# Editing a minibinder against the toxin YafQ

YafQ is an mRNA-degrading endonuclease, the toxin of the YafQ-DinJ toxin-antitoxin module in Gammaproteobacteria. The site on it spanned an exposed strand near the N-terminus, the neighboring helices and a face of the β-sheet.

Target sequence: MKVMQTPRFQRAAKKLKRSQKADLDNAIRCLIEEPDIGDVKVGDLAGIRVYKFKMTGQLTLLAYRYDDGELTLTLLMLGSHENFYRDLKR

Starting binder, 66 residues: SKKAKKARRRRLARAAIAAFGEEGDYVYTEEDVDELEDDLENETTYEEEQIEEFLLAIRLGIDALQ

Computed backbone of the complex, before any changes:
């Protein structure tokens, strides 16, 4: 399996605290082992999924796609409800 | 073609952003779509042999080897 990440995903991951980075590592390992675990989204572009997991008790969303024909996992976006709302206040 | 690939990247960007809007309370703009579309031209790829180095880089907050 190949893994791809967008610059947006990379920037979000680098901003995490050390404990959150460990939770993200575990989440990505789960996706590598079972790429179809995330919720499938309806749309023109097949394969967009969202994986929900906790980072230090916060619900976190990871948008990704999996191409089983190319065995490629693409990490698209990472976001958290609580952190996102605090950022939007400004 | 370049035009067809660009259009496909934009549709993918819209789908990914729409997926976040469905799961969370995000308000997205065309600027967010434009930014993700550009990001999709600049993806970084890790082959199977590089995945553990990539995951270590995630834990350490550094750039992974390519």
């Amino acid at each position: 399996m190949k893994v791809m990440q967008t610059p947006r995903f990379q920037r979000a991951a680098k901003k995490l605290k050390r404990s959150q980075k460990a939770d993200l590592d575990n989440a990505i390992r789960c996706l590598i082992e079972e790429p179809d675990i995330g919720d499938v989204k309806v749309g023109d572009l097949a394969g967009i999924r969202v994986y929900k997991f906790k980072m230090t008790g916060q619900l976190t969303l990871l948008a990704y796609r999996y191409d089983d024909g190319e065995l490629t996992l693409t990490l698209l976006m990472l976001g958290s409800h609580e952190n996102f709302y605090r950022d939007l206040k400004r | 073609s370049k035009k067809a690939k660009k259009a496909r990247r934009r549709r993918l960007a819209r789908a990914a952003i729409a997926a976040f809007g469905e799961e969370g309370d995000y308000v997205y703009t065309e600027e967010d779509v434009d930014e993700l579309e550009d990001d999709l031209e600049n993806e970084t790829t890790y082959e199977e042999e590089q995945i553990e180095e990539f995951l270590l880089a995630i834990r350490l907050g550094i750039d992974a080897l390519q």

All structures and binding effects here were computed, and none was measured. In each step, a script edited the incumbent, meaning the best binder so far, and the variant was compared with it.

## Helices 1 and 2

The first step evaluated Asp25→Leu with Glu35→Arg, and this binder was predicted to bind far more weakly than the starting design. No reliable pose emerged. Loop residue Asp25 had no steady partner, but Glu35 in helix 2 had formed a salt bridge with target Arg8. Reversing that charge plausibly turned attraction into repulsion.

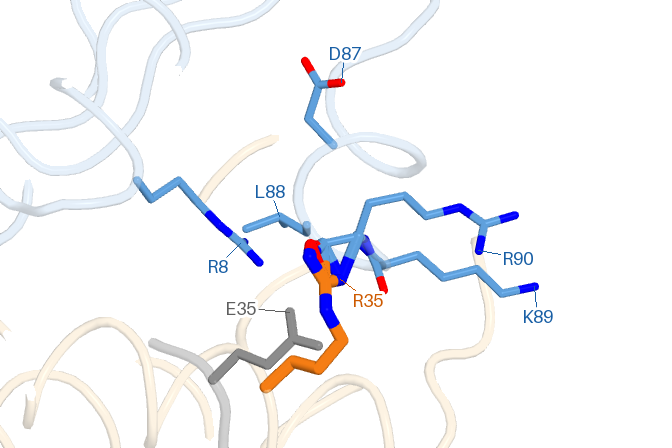
Glu35→Arg near target Arg8, with the old side chain gray, the new one orange and target residues blue. Each close-up shows one of several predicted models, with close polar atoms joined by dashes; the discussion ignores those that don't recur across predictions.

For Ile17→Gln with Glu22→Met, both in helix 1, predicted affinity was badly compromised. The complex could not be placed with confidence. Ile17 had rested against target Met77 and Glu22 had paired with target Lys41, so losing either the hydrophobic contact or the charge pair could have been responsible.

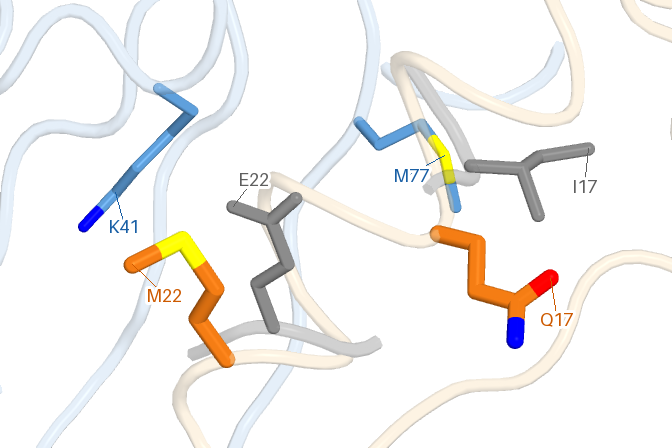
Ile17→Gln and Glu22→Met with target Met77 and Lys41.

## Around the strand pairing

With Glu43→Leu, predicted affinity rose, and this variant became the incumbent. In the loop before the binder's strand, glutamate had lain against target Met4, Gln5 and Thr6 without a charge partner. Leucine kept Met4 and Thr6 and reached Thr74, whose nonpolar parts probably suited it better. Binder Asp39 gained contact with target Thr6 but lost its salt bridge to Arg11.

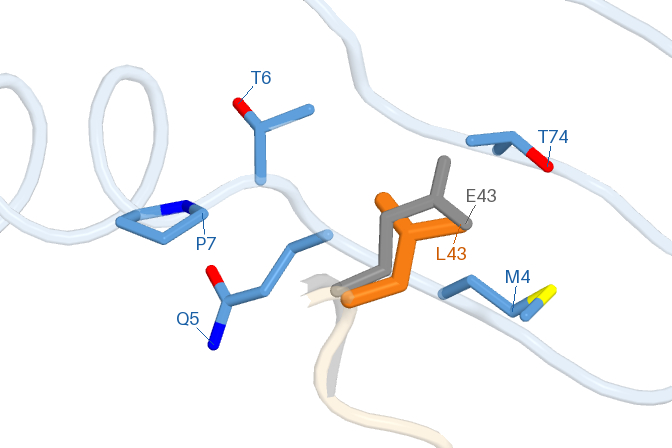
Glu43→Leu among target Met4, Gln5, Thr6 and Thr74.

The Gly24→Ala, Leu43→Val variant probably stayed level with the incumbent in modelled affinity, and was not kept. At the end of helix 1, alanine only grazed target Leu61 and His81, as glycine had. The shorter valine traded target Thr74 for Gln5, and binder Tyr26 lost a hydrogen bond to the backbone of target Ser80.

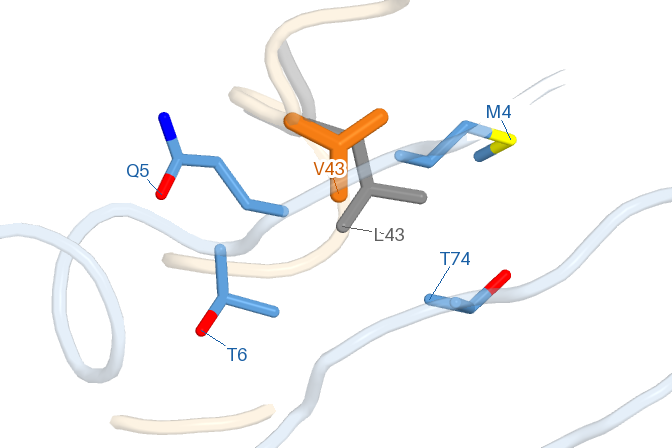
Leu43→Val beside target Met4, Gln5, Thr6 and Thr74.

## The target's sheet face

Next came Leu12→Ile, which was predicted to bind more weakly than the incumbent. Leucine in helix 1 had covered target Ala46 and Ile48, whereas isoleucine leaned on Arg65. Binder Ala15 picked up Ile48, but Glu23 lost target Val50 and Tyr26 lost its hydrogen bond. Branching nearer the backbone may have reseated the helix.

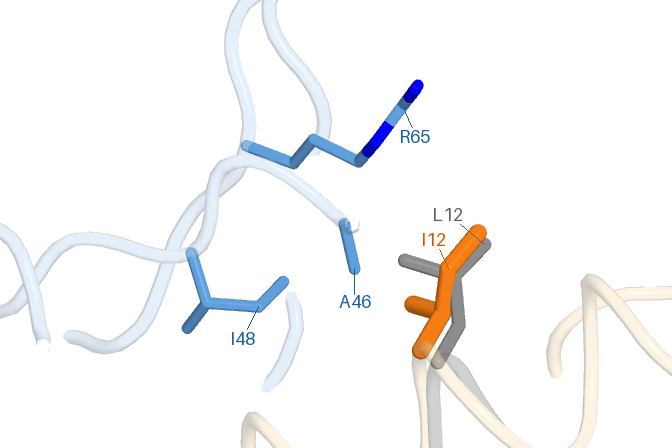
Leu12→Ile near target Ala46, Ile48 and Arg65.

Phe20→Glu with Val27→Tyr severely compromised predicted affinity. No trustworthy pose remained. Loop residue Val27 had no lasting contact, while Phe20 in helix 1 had filled a patch including target Leu61, Ala63, Met77 and Leu78. The cost of burying a carboxylate there was the likelier explanation.

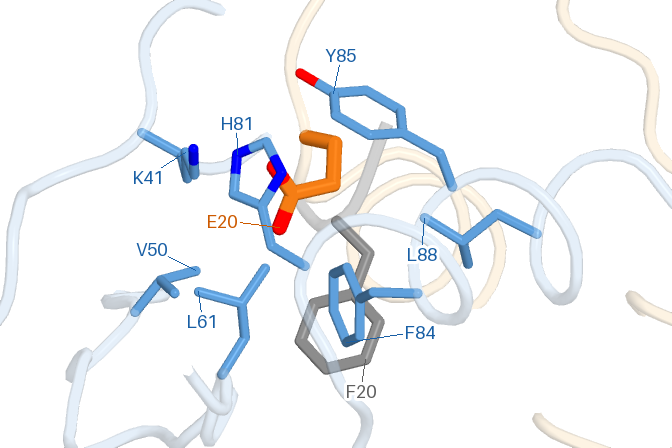
Phe20→Glu with target Lys41, Val50, Leu61 and Phe84.

When the binder carried Leu12→Ile together with Tyr26→Phe, its predicted affinity rose, and both edits were carried forward. Ile12 again met target Arg65. Phe26, lacking the hydroxyl, gave up the bond to target Ser80 and lightly touched Leu61 and Ser80. Since Ile12 alone had lost, Phe26 apparently made the difference. Perhaps it avoided burying a hydroxyl that Ile12 had left unpaired.

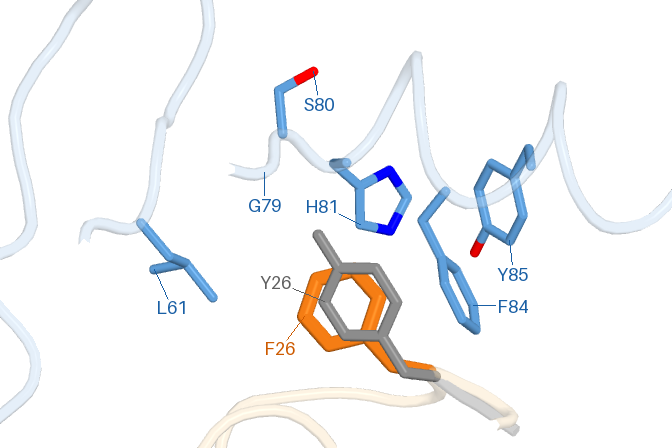
Tyr26→Phe near target Leu61, Ser80, His81 and Phe84.

## Charge pairs and close packing along the helices

The Leu40→Phe, Glu52→Lys variant sank far below the incumbent in modelled affinity. Its pose was unresolved. Leu40 in helix 2 had only brushed target Thr6 and Leu76, and a ring may not have fitted. In helix 3, lysine put a positive charge where Glu52 had paired with target Arg29.

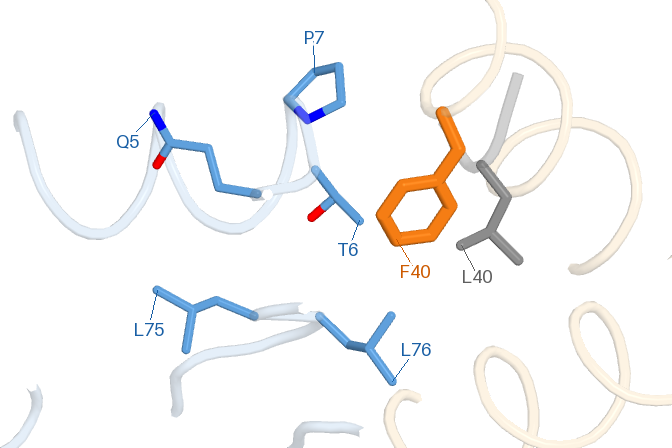
Leu40→Phe, laid onto the earlier design's pose, near target Thr6 and Leu76.

The following step evaluated Asp39→Trp with Arg59→Thr, and computed binding was much weaker. There was no dependable pose. Asp39 in helix 2 had sat against target Thr6 and Pro7, possibly too closely for tryptophan. Arg59 in helix 3 had touched target Ala22 and formed a salt bridge with Asp25, which short, neutral threonine could not replace.

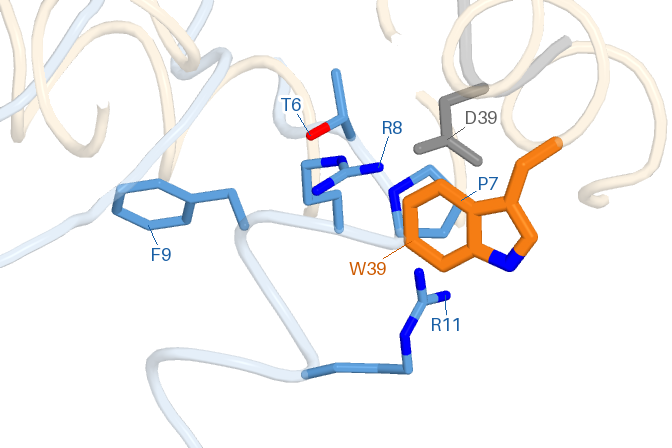
Asp39→Trp, laid onto the earlier design's pose, near target Thr6, Pro7 and Arg8.

For Ala15→Asp with Glu52→Leu, predicted affinity was heavily compromised. Again the binder had no convincing placement. Aspartate brought charge to where Ala15 had met hydrophobic target Ile48, and leucine removed the partner of target Arg29. Both replacements of Glu52 had now lost, though each came with another suspect edit.

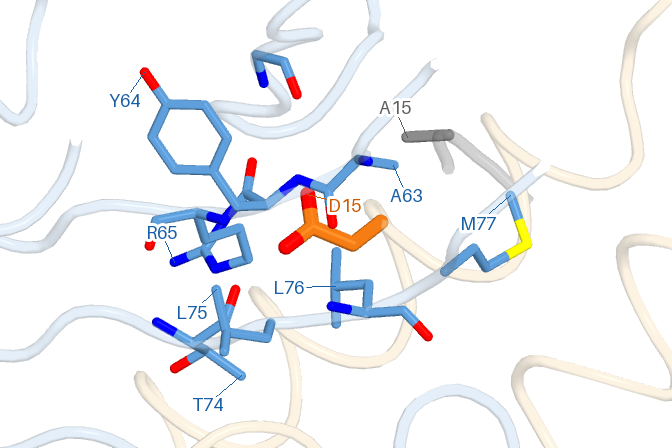
Ala15→Asp, laid onto the earlier design's pose, near target Ala63, Arg65 and Met77.

## The hydrophobic patch and the flanking loops

With Phe20→Met and Val27→Glu, predicted affinity rose, giving a new incumbent. Methionine kept the ring's contacts with target Leu61, Ala63, Met77 and Leu78, while Glu27 skimmed target Phe84. Binder Gly24 gained a backbone hydrogen bond to target His81, Phe26 reached Gly79, and Tyr28 reached Met77. A flexible hydrophobic side chain may have let the loop settle, but neither edit was tested alone.

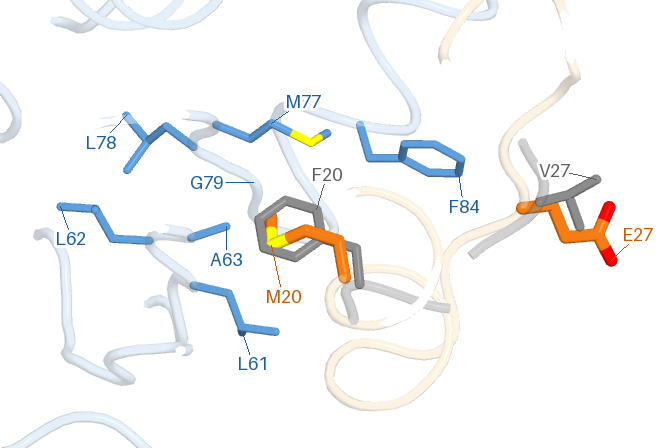
Phe20→Met and Val27→Glu with target Leu61, Ala63, Met77, Leu78 and Phe84.

The Gly61→Glu, Asp63→Tyr variant dropped far below the incumbent in predicted affinity. In the binder's C-terminal loop, Glu61 formed a salt bridge with target Lys21, which glycine had hardly touched. Tyr63, however, found no steady partner, whereas aspartate had hydrogen-bonded to target Gln10 and paired with Lys14. The new bridge apparently could not offset this loss, or that of glycine's flexibility.

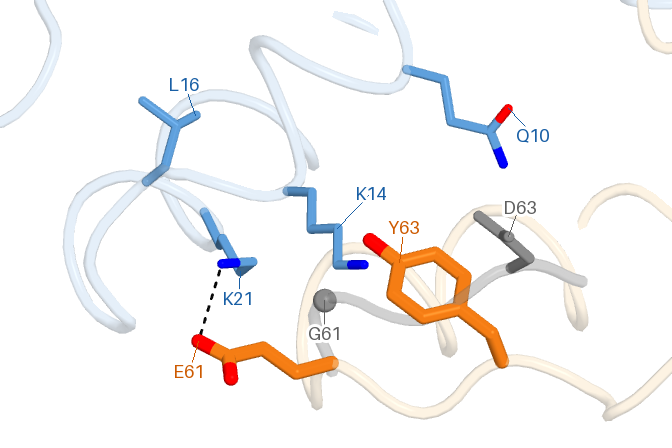
Gly61→Glu and Asp63→Tyr near target Gln10, Lys14 and Lys21.

Gly24→Ala with Ala64→Pro was evaluated next, and was expected to bind far more weakly. The pose shifted, position 24 lost its bond to target His81, and binder Met20, Phe26 and Tyr28 each shed a contact. Position 64 had no steady partner either way. Ala24 had been tolerated earlier, so perhaps the newly settled loop needed glycine, or proline strained the C-terminal backbone.

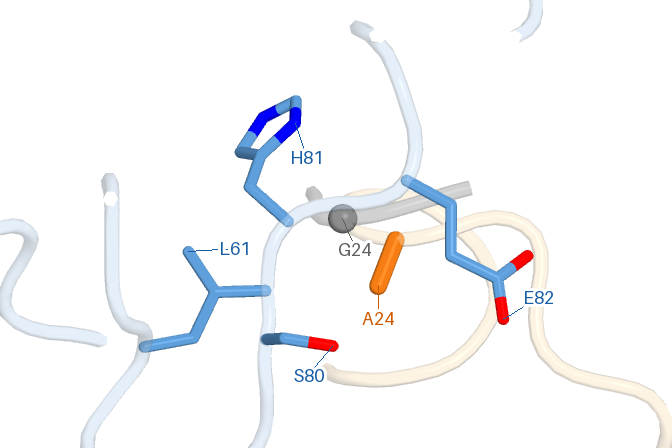
Gly24→Ala near target Leu61, Ser80 and His81.

## The target's N-terminus and binder helix 3

For Leu43→Val with Glu47→Tyr, predicted affinity was sharply compromised. Valine touched target Gln5 and Thr6 but lost Met4 and Thr74. Just past the binder's strand, tyrosine dropped glutamate's faint contacts with target Met1 and Lys2. Val43 had been tolerated earlier while still touching Met4, so either Tyr47 or the changed background may have mattered.

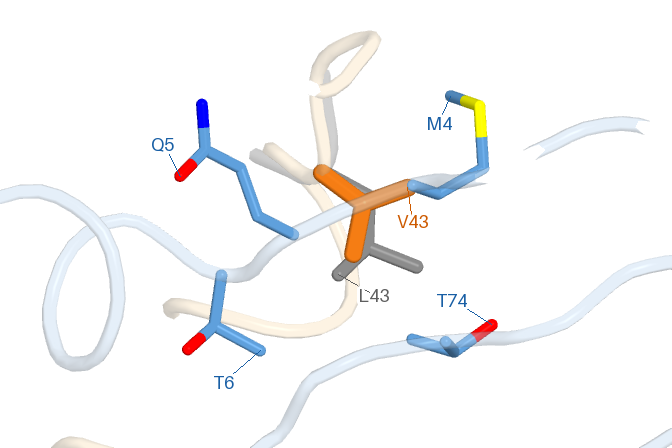
Leu43→Val with target Met4, Gln5, Thr6 and Thr74.

With Glu48→Gly, predicted affinity held about steady, and the incumbent stayed. Both residues, at the start of helix 3, scarcely met target Met1, suggesting the acid contributed little. Binder Phe26 lost some packing and Glu35 lost a salt bridge to target Arg11, at no clear cost.

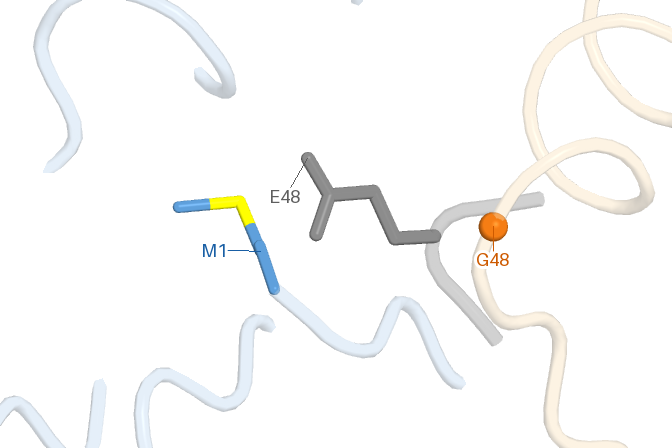
Glu48→Gly beside target Met1.

The Leu56→Ala variant probably sank below the incumbent in modelled affinity. Neither side chain made steady target contact, yet binder Leu36 lost target Thr6 and Arg59 lost Ala22. Leucine may have supported helix 3 within the binder's own fold.

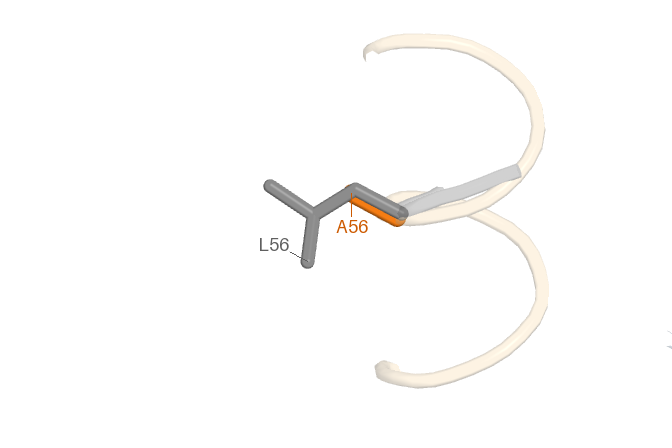
Leu56→Ala, with no target residue close enough to draw.

Another step evaluated Glu48→Met, and this binder was predicted to bind far more weakly. No credible pose was found. Glutamate had only grazed target Met1 and glycine had been acceptable, so the contacts did not explain the result.

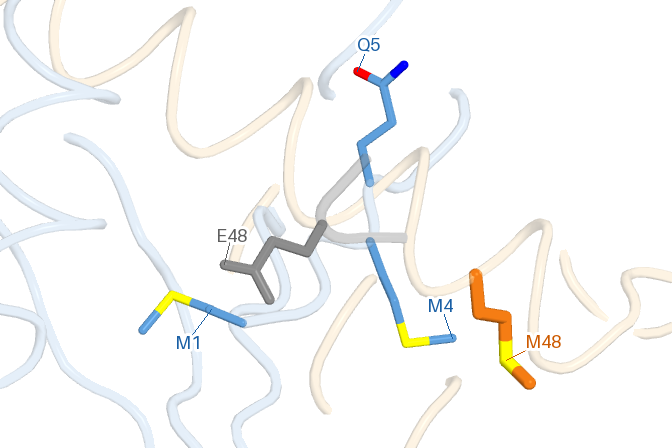
Glu48→Met, laid onto the earlier design's pose, near target Met1, Met4 and Gln5.

For Glu27→Arg with Glu48→Asn, predicted affinity was essentially unaltered, and neither edit was kept. Position 27 exchanged a light touch on target Phe84 for one on Leu88, suggesting its charge mattered little. Asn48 gained a backbone hydrogen bond with target Met1, while binder Glu35 lost its bridge to target Arg11.

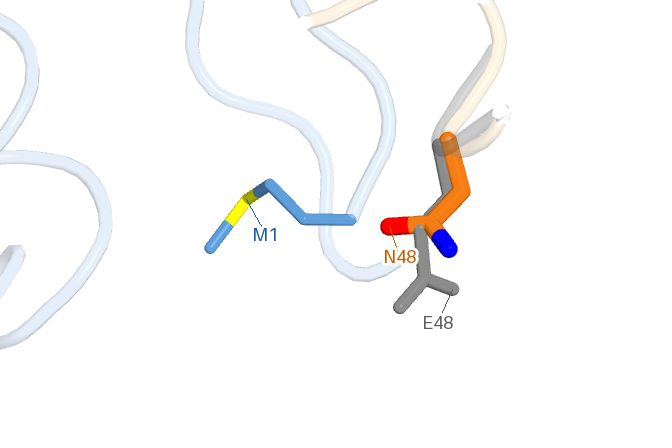
Glu48→Asn beside target Met1.

When the binder carried Leu55→Met, its predicted affinity fell. Methionine kept leucine's contacts from helix 3 to target Ile28 and Arg29 and added Asp25. However, binder Gly24 lost its bond to target His81 and Leu36 lost Thr6. The longer chain may have nudged the whole binder.

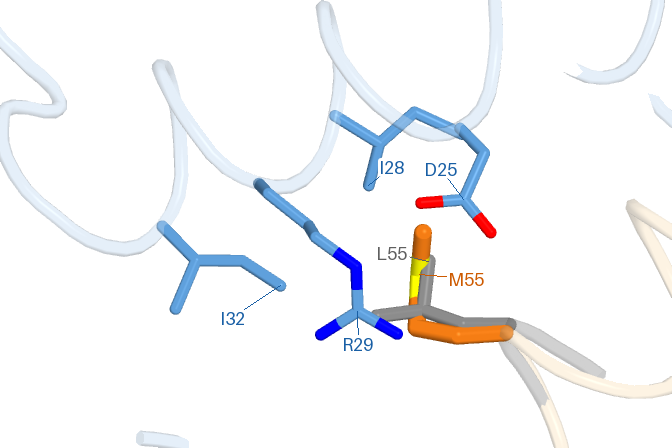
Leu55→Met against target Asp25, Ile28, Arg29 and Ile32.

## What YafQ wants from a binder

The best design carried Leu12→Ile, Phe20→Met, Tyr26→Phe, Val27→Glu and Glu43→Leu. It was predicted to bind far better than the start, with a confidently modelled interface.

Final sequence: SKKAKKARRRRIARAAIAAMGEEGDFEYTEEDVDELEDDLENLTTYEEEQIEEFLLAIRLGIDALQ

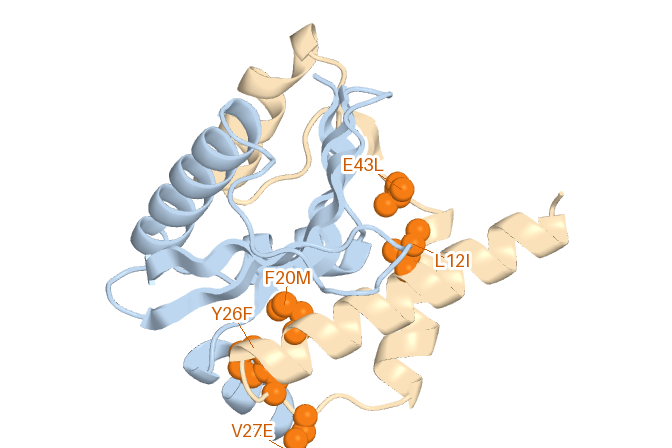
The final complex, with the target pale blue, the binder pale orange and side chains that differ from the start as orange spheres.

The predictions favored hydrophobic side chains at the center: binder Met20 over target Leu61, Ala63, Met77 and Leu78, Phe26 by target His81 and Phe84, and Leu43 against target Met4, Thr6 and Thr74. Binder Leu55 suited target Ile28, and Leu56 seemed to help indirectly. Binder Thr44 and Tyr46, never edited, paired their backbones with target Gln5 and Val3.

Around that center, the predictions favored keeping complementary charges, though this evidence came from paired edits. Binder Glu22, Glu35, Glu52 and Asp63 met target Lys41, Arg8, Arg29 and Lys14 respectively, and binder Arg59 met target Asp25.

The modelled results argued against breaking those pairs, putting acids at binder positions 15 or 20, adding rings at 39 or 40, and replacing Gly24 once it bonded to target His81. Positions 27 and 48 were more forgiving, apart from methionine at 48 and possibly tyrosine at 27.